# Reshaping a minibinder against PemK

The target was the growth inhibitor PemK from Rhizobiaceae: MIRIERGSIYTVTAKGAYTGKPRPAIVLQTADLRLESIIVLPLTTDSVEESIVRVGIPPSASNGLRILSYAMCDKISTVPVANLKEKIGRIDDLELKKIEAALLTVLGFSD

The starting design was a helical minibinder of 70 residues: SAAEKLRRLVDRLRRAGMPQEDLEAIVEVAYLLMVRNGIPPSSKEDQEEIRRIAESVFGDKEVLERVLSQ

The site on PemK combined a hydrophobic patch (L28, I39 and I76), a helix bearing E100, L103, L104 and L107, and loops carrying R6 and F109. The binder laid its second helix across this surface, while its first helix met target L107 and F109.

All structures and binding outcomes here were computed, and none was tested by experiment. Each trial changed the best design so far, called the baseline, and was compared with it.

Trial 1. R12→H, A25→V and L33→H left the binder's predicted hold on PemK far looser than the baseline's. Binder L33 had rested against target E100, L103 and L104, A25 against target I39, and R12 had grazed target V106 and L107. The variant could not be placed reliably, so its contacts were unknown. A polar histidine may have suited the target's leucines poorly.

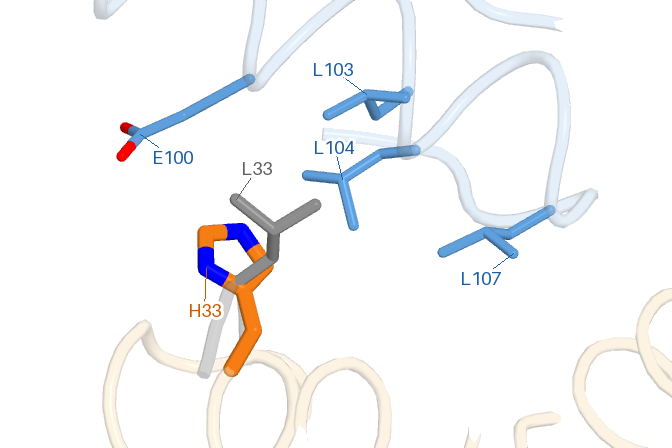
Binder L33→H beside target E100, L103, L104 and L107, with the old side chain gray, the new one orange and target residues blue. Each close-up shows one of several predicted models, with close polar atoms joined by dashes; the text counts only contacts that most of the models share.

Trial 2. The modeled outcome of K5→E and R12→A was a much less stable complex. Binder K5 had lain against target F109 and hydrogen-bonded to its backbone. Glutamate reverses the charge and cannot donate a hydrogen bond as lysine does, but with no dependable structure and R12 also gone, that explanation was tentative.

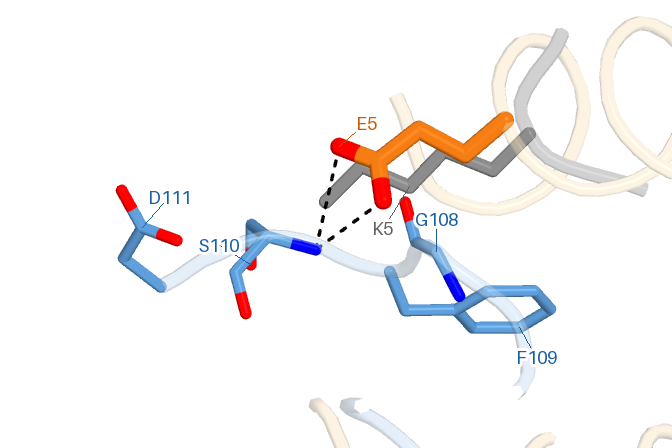
Binder K5→E near target G108, F109, S110 and D111.

Trial 3. Scoring R12→T and I26→V suggested much poorer predicted binding. Both original residues had only brushed target L107, with R12 also near target V106, and the variant had no clear placement. Such light contacts did not explain so large a drop.

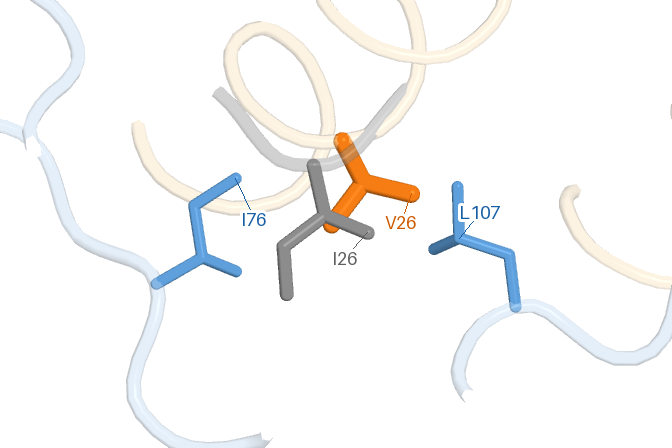
Binder I26→V with target I76 and L107.

Trial 4. Compared with the baseline, the binder carrying L6→K, L9→M and R12→Q showed a large loss of predicted affinity. Binder L6 had covered target F109, and L9 had met target L107. No reliable arrangement emerged, though putting a charge beside the target's phenylalanine was a plausible cost.

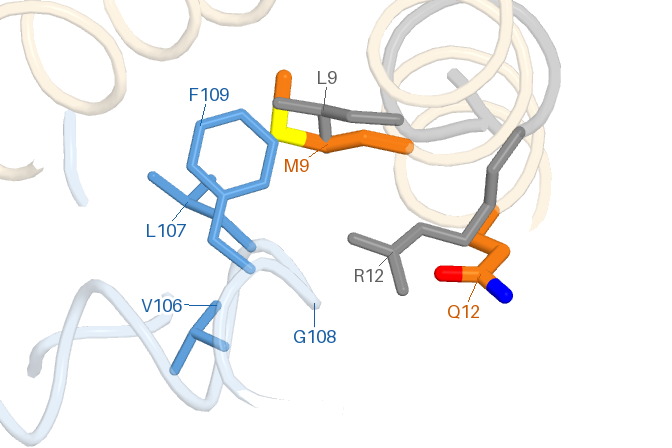
Binder L9→M and R12→Q along target V106 to F109.

Trial 5. Basically, L9→K and I39→T pushed predicted binding downward. Binder L9 had touched target L107, and the binder's own I39, in a loop, had touched target L104. The new geometry was uncertain, but more polar side chains probably made poorer partners for those leucines.

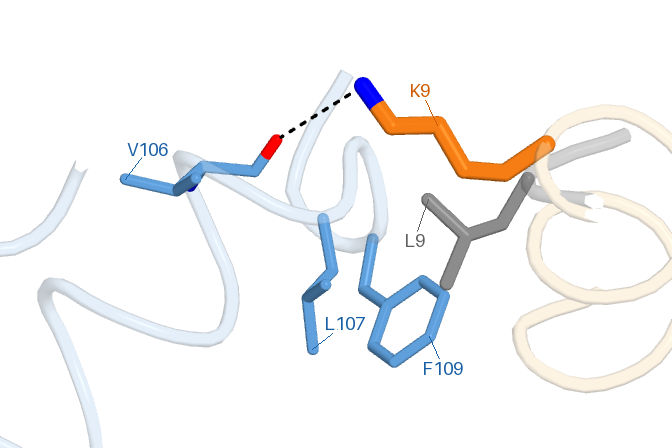
Binder L9→K near target V106, L107 and F109.

Trial 6. For this binder, K5→M, E21→D and M34→R were predicted to hinder binding severely. Binder K5 and M34 had both pressed on target F109, while E21 had scarcely reached target T78. The variant found no convincing fit, perhaps because it lost lysine's hydrogen bond and brought a charged arginine into nonpolar packing.

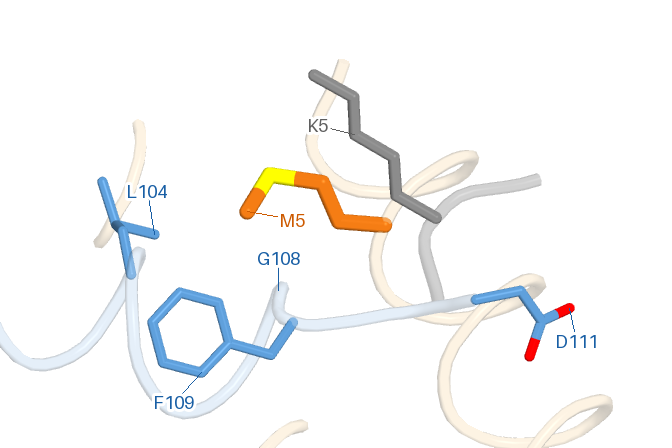
Binder K5→M with target L104, G108, F109 and D111.

Trial 7. R12→E, A30→E and N37→A left the modeled hold far looser. The binder's small A30 had sat against target F109, and N37 against target L104. New contacts could not be assigned, but a larger, charged glutamate at position 30 may have crowded the target's ring.

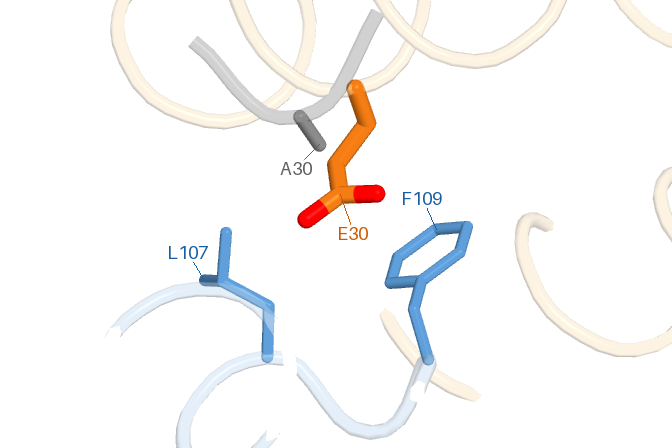
Binder A30→E near target L107 and F109, with the variant superimposed on the earlier design.

Trial 8. The computed result of L9→Q and I26→A was a strongly destabilized complex. Binder L9 had leaned on target L107, which I26 also skimmed. Making one polar and the other small may have uncovered that leucine, although no trustworthy structure showed it. The starting design remained the baseline.

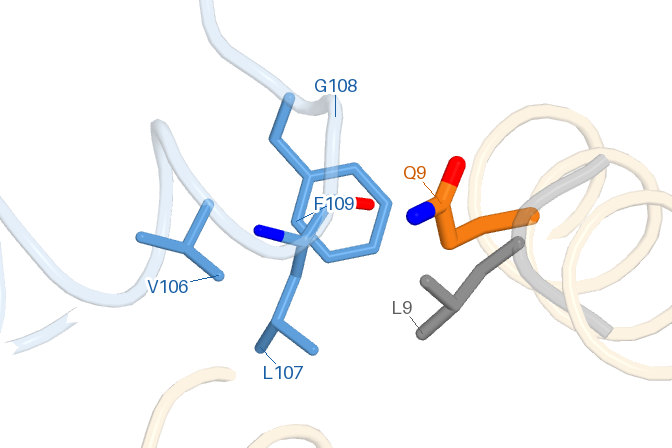
Binder L9→Q beside target V106 to F109.

Trial 9. Scoring V29→L and N37→H pointed to better predicted binding. Binder L29 kept valine's contacts with target L28 and I39 but gave up I76. Where N37 had met target L104, H37 also lay against target K97, E100 and A101 and hydrogen-bonded to E100. Elsewhere, binder D22 gained hydrogen bonds to target S37 and T78. Histidine's polar ring seemed well matched to this partly charged helix, though its effect was not isolated. Both changes entered the baseline.

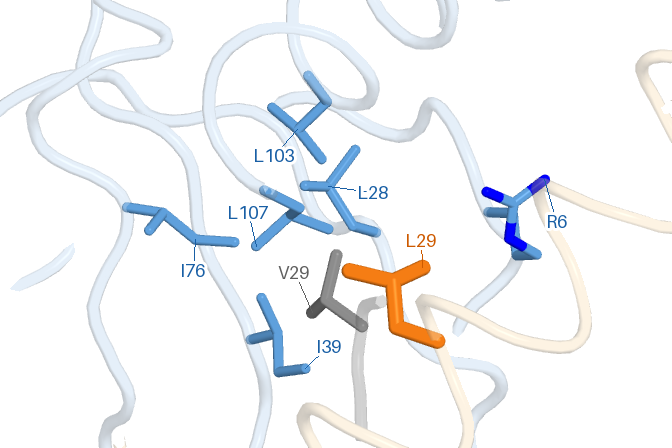
Binder V29→L among target L28, I39, I76, L103 and L107.

Trial 10. Against the baseline, the binder with A25→L, I26→F and R66→A showed essentially no change in predicted affinity. Binder L25 reached beyond target I39 to Q29 and S37, and F26 turned a glancing contact into packing against target I39, I76 and T78. However, A66 lost arginine's faint touch on target L33, and binder E24 and E28 lost salt bridges to target R34. Gains and losses may have canceled, and the baseline stood.

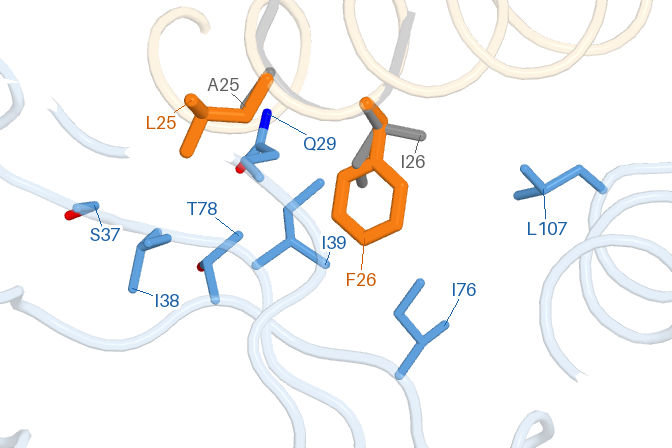
Binder A25→L and I26→F with target Q29, S37, I39, I76 and T78.

Trial 11. Together, A25→L, I26→F and E28→S pushed predicted binding upward. Binder L25 spread from target I39 onto L35, S37 and I38, while F26 covered target I39, I76, S77 and T78. Binder S28 traded glutamate's salt bridge with target R34 for a hydrogen bond to target Q29. The larger hydrophobic residues appeared to fill out the surface over the strands, but trial 10 had them too, so the difference lay in adding S28, keeping R66, or both. All three changes were carried forward.

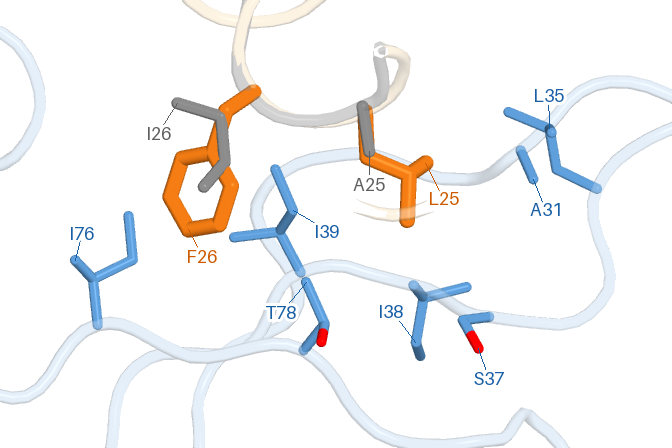
Binder A25→L and I26→F with target L35, S37, I38, I39, I76 and T78.

Trial 12. In this design, E24→I and S69→R were expected to hinder binding. Binder I24 settled against target L35, which glutamate had hardly reached, and position 69 made no lasting contact either way. Meanwhile binder K5 lost a hydrogen bond to the backbone of target D111, and R36 came away from target K97. Those losses may have outweighed the new packing, and the changes were dropped.

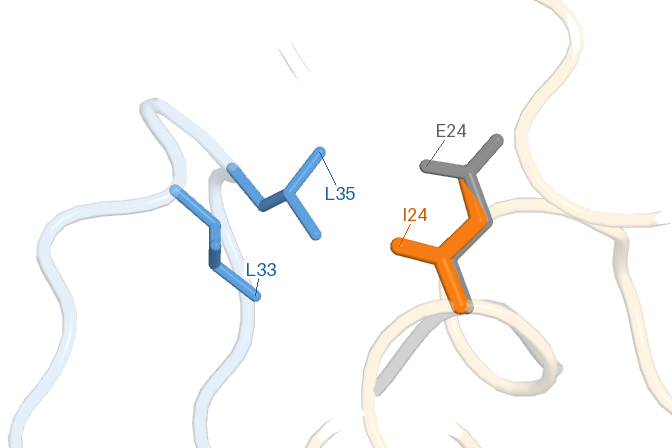
Binder E24→I next to target L33 and L35.

Trial 13. K5→R, L32→E and R36→S left the predicted grip looser than the baseline's. Binder R5 hydrogen-bonded to the target backbone at G108 instead of F109 and D111, and E32 added a salt bridge to the existing contact with target R6. Serine at binder position 36 ended a close approach of like charges with target R6, but gave up salt bridges to target D93 and E100. That trade was plausibly a poor one.

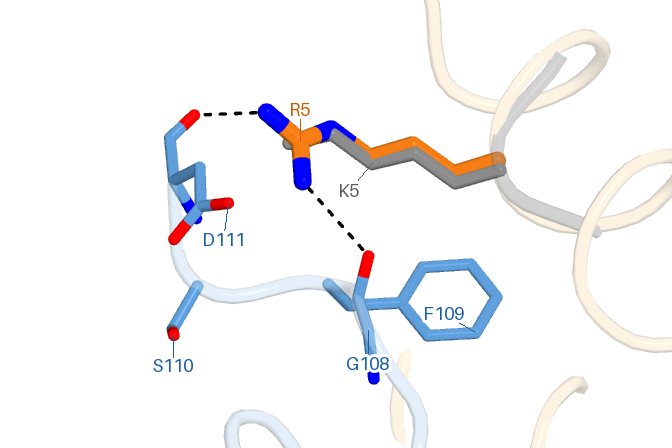
Binder K5→R along target G108 to D111.

Trial 14. The modeled outcome of K5→L, S28→H and Q70→L was a less stable complex. Binder L5 still touched target F109 but could not make lysine's hydrogen bonds to the target backbone. Binder H28 preserved serine's bond to target Q29, whereas L70 lost glutamine's bond to that same residue. The missing polar contacts offered a likely explanation.

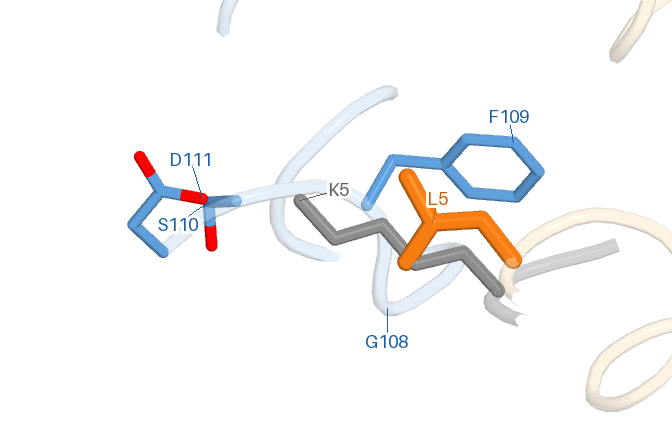
Binder K5→L near target G108, F109, S110 and D111.

Trial 15. Scoring L6→M, L25→A and L33→R suggested far poorer modeled binding. Binder L6 had contacted target F109, L25 the target stretch around L35 and I39, and L33 target E100 and L104. The variant's position could not be resolved. Alanine probably surrendered packing, and arginine, like histidine in trial 1, may have been too polar for position 33 despite the nearby target glutamate.

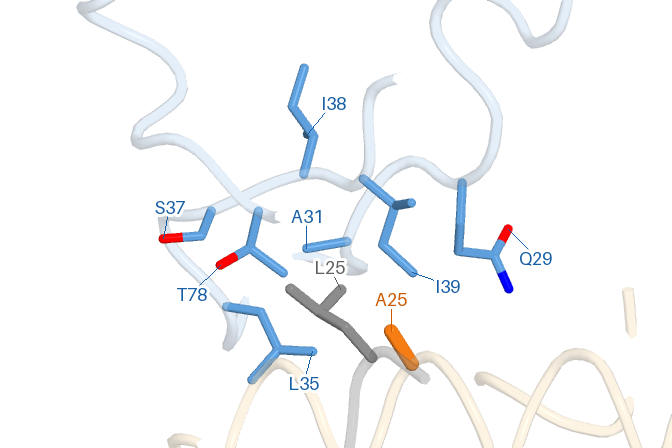
Binder L25→A near target L35, S37, I38 and I39, with the variant overlaid on the earlier design.

Trial 16. Relative to the baseline, the binder carrying L9→V, D22→H and F26→Q showed a steep loss of computed affinity. Binder V9 made firmer contact with target F109, but H22 lacked aspartate's hydrogen bond to target T78. Binder Q26 only grazed target I39, I76 and T78, suggesting that a flexible amide was a poor substitute for a ring on this largely hydrophobic patch.

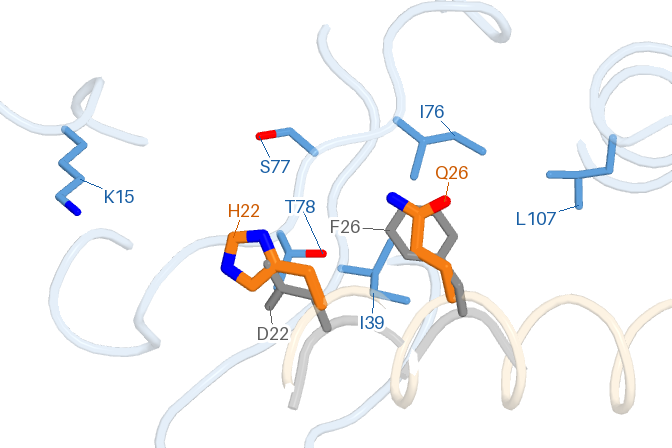
Binder F26→Q and D22→H with target I39, I76, S77 and T78.

Trial 17. Overall, L9→F, L33→M and V63→Q moved predicted binding upward. Binder F9 rested on target L107 and F109, which leucine had only skimmed in the baseline. Binder M33 kept target E100 and exchanged target L104 for L103, while Q63 reached the target's L33, where valine had made no steady contact. Binder R12 also gained a hydrogen bond to the backbone of target L107. Fuller packing may have helped, though no single change could be credited, and all three joined the baseline.

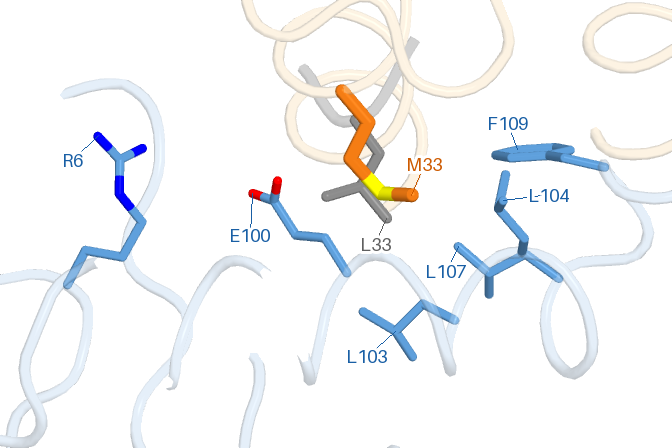
Binder L33→M among target E100, L103, L104 and L107.

Trial 18. For this binder, L23→V, P40→V and K44→P were predicted to help binding. Binder positions 23 and 44 had no persistent target contact before or after, and V40 lost proline's packing against target L104 and F109. Among shifts elsewhere, binder L29 regained target L28 and M33 picked up target L104. The changed residues' own contacts did not explain the gain, which may have come from a subtle reseating of the binder. These changes were kept.

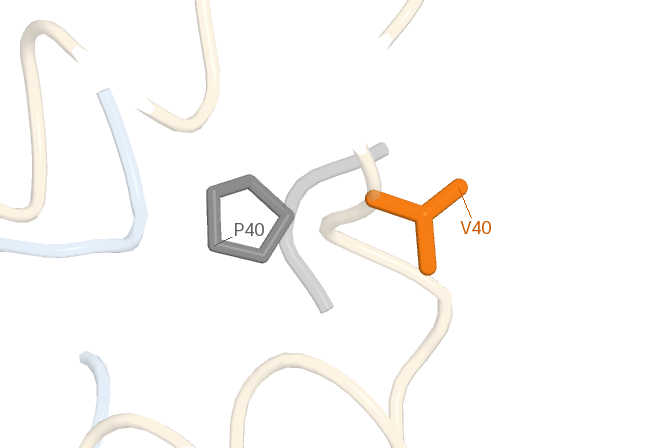
Binder P40→V, with the old binder overlaid on the new placement and no target residue near enough to draw.

The best design came from trial 18 and was predicted to bind far better than the start, with a confidently modeled interface. It carried L9→F, L23→V, A25→L, I26→F, E28→S, V29→L, L33→M, N37→H, P40→V, K44→P and V63→Q.

Its sequence was: SAAEKLRRFVDRLRRAGMPQEDVELFVSLAYLMMVRHGIVPSSPEDQEEIRRIAESVFGDKEQLERVLSQ

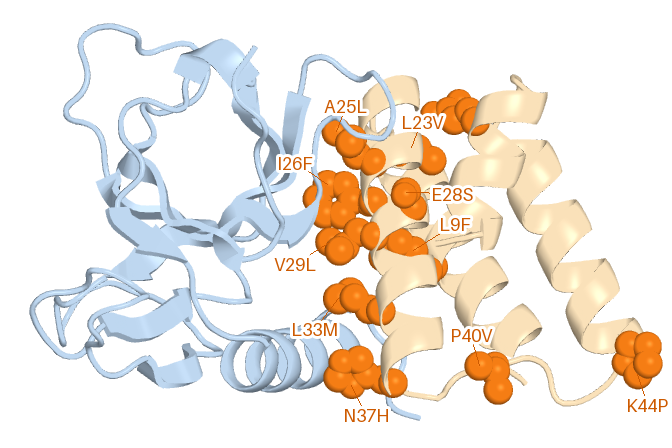
The final complex, with PemK pale blue, the binder pale orange and side chains that differ from the start as orange spheres.

Taken together, the predictions favored a hydrophobic face on the binder's second helix. Binder L25, F26 and L29 covered the patch around target I39, and leucine or methionine at binder position 33 met the leucines of the target helix. Target F109 was surrounded by the binder's aromatic F9, small A30 and nonpolar M34, while binder I39 rested on target L104.

Around that core, the favored design placed polar side chains with specific partners. Binder K5 and R12 hydrogen-bonded to the target backbone at F109 and L107, D22 to target T78, and S28 to target Q29. Binder R36 formed salt bridges with target D93 and E100, and H37 combined packing with a hydrogen bond to target E100.

The predictions disfavored designs with polar or charged replacements at binder positions 6, 9, 26, 30, 33 or 34, and every design that replaced K5, R12 or R36. Because changes always came in groups, these were patterns rather than proof about single residues. The safest reading was to fill the hydrophobic patches while preserving the polar contacts at their edges.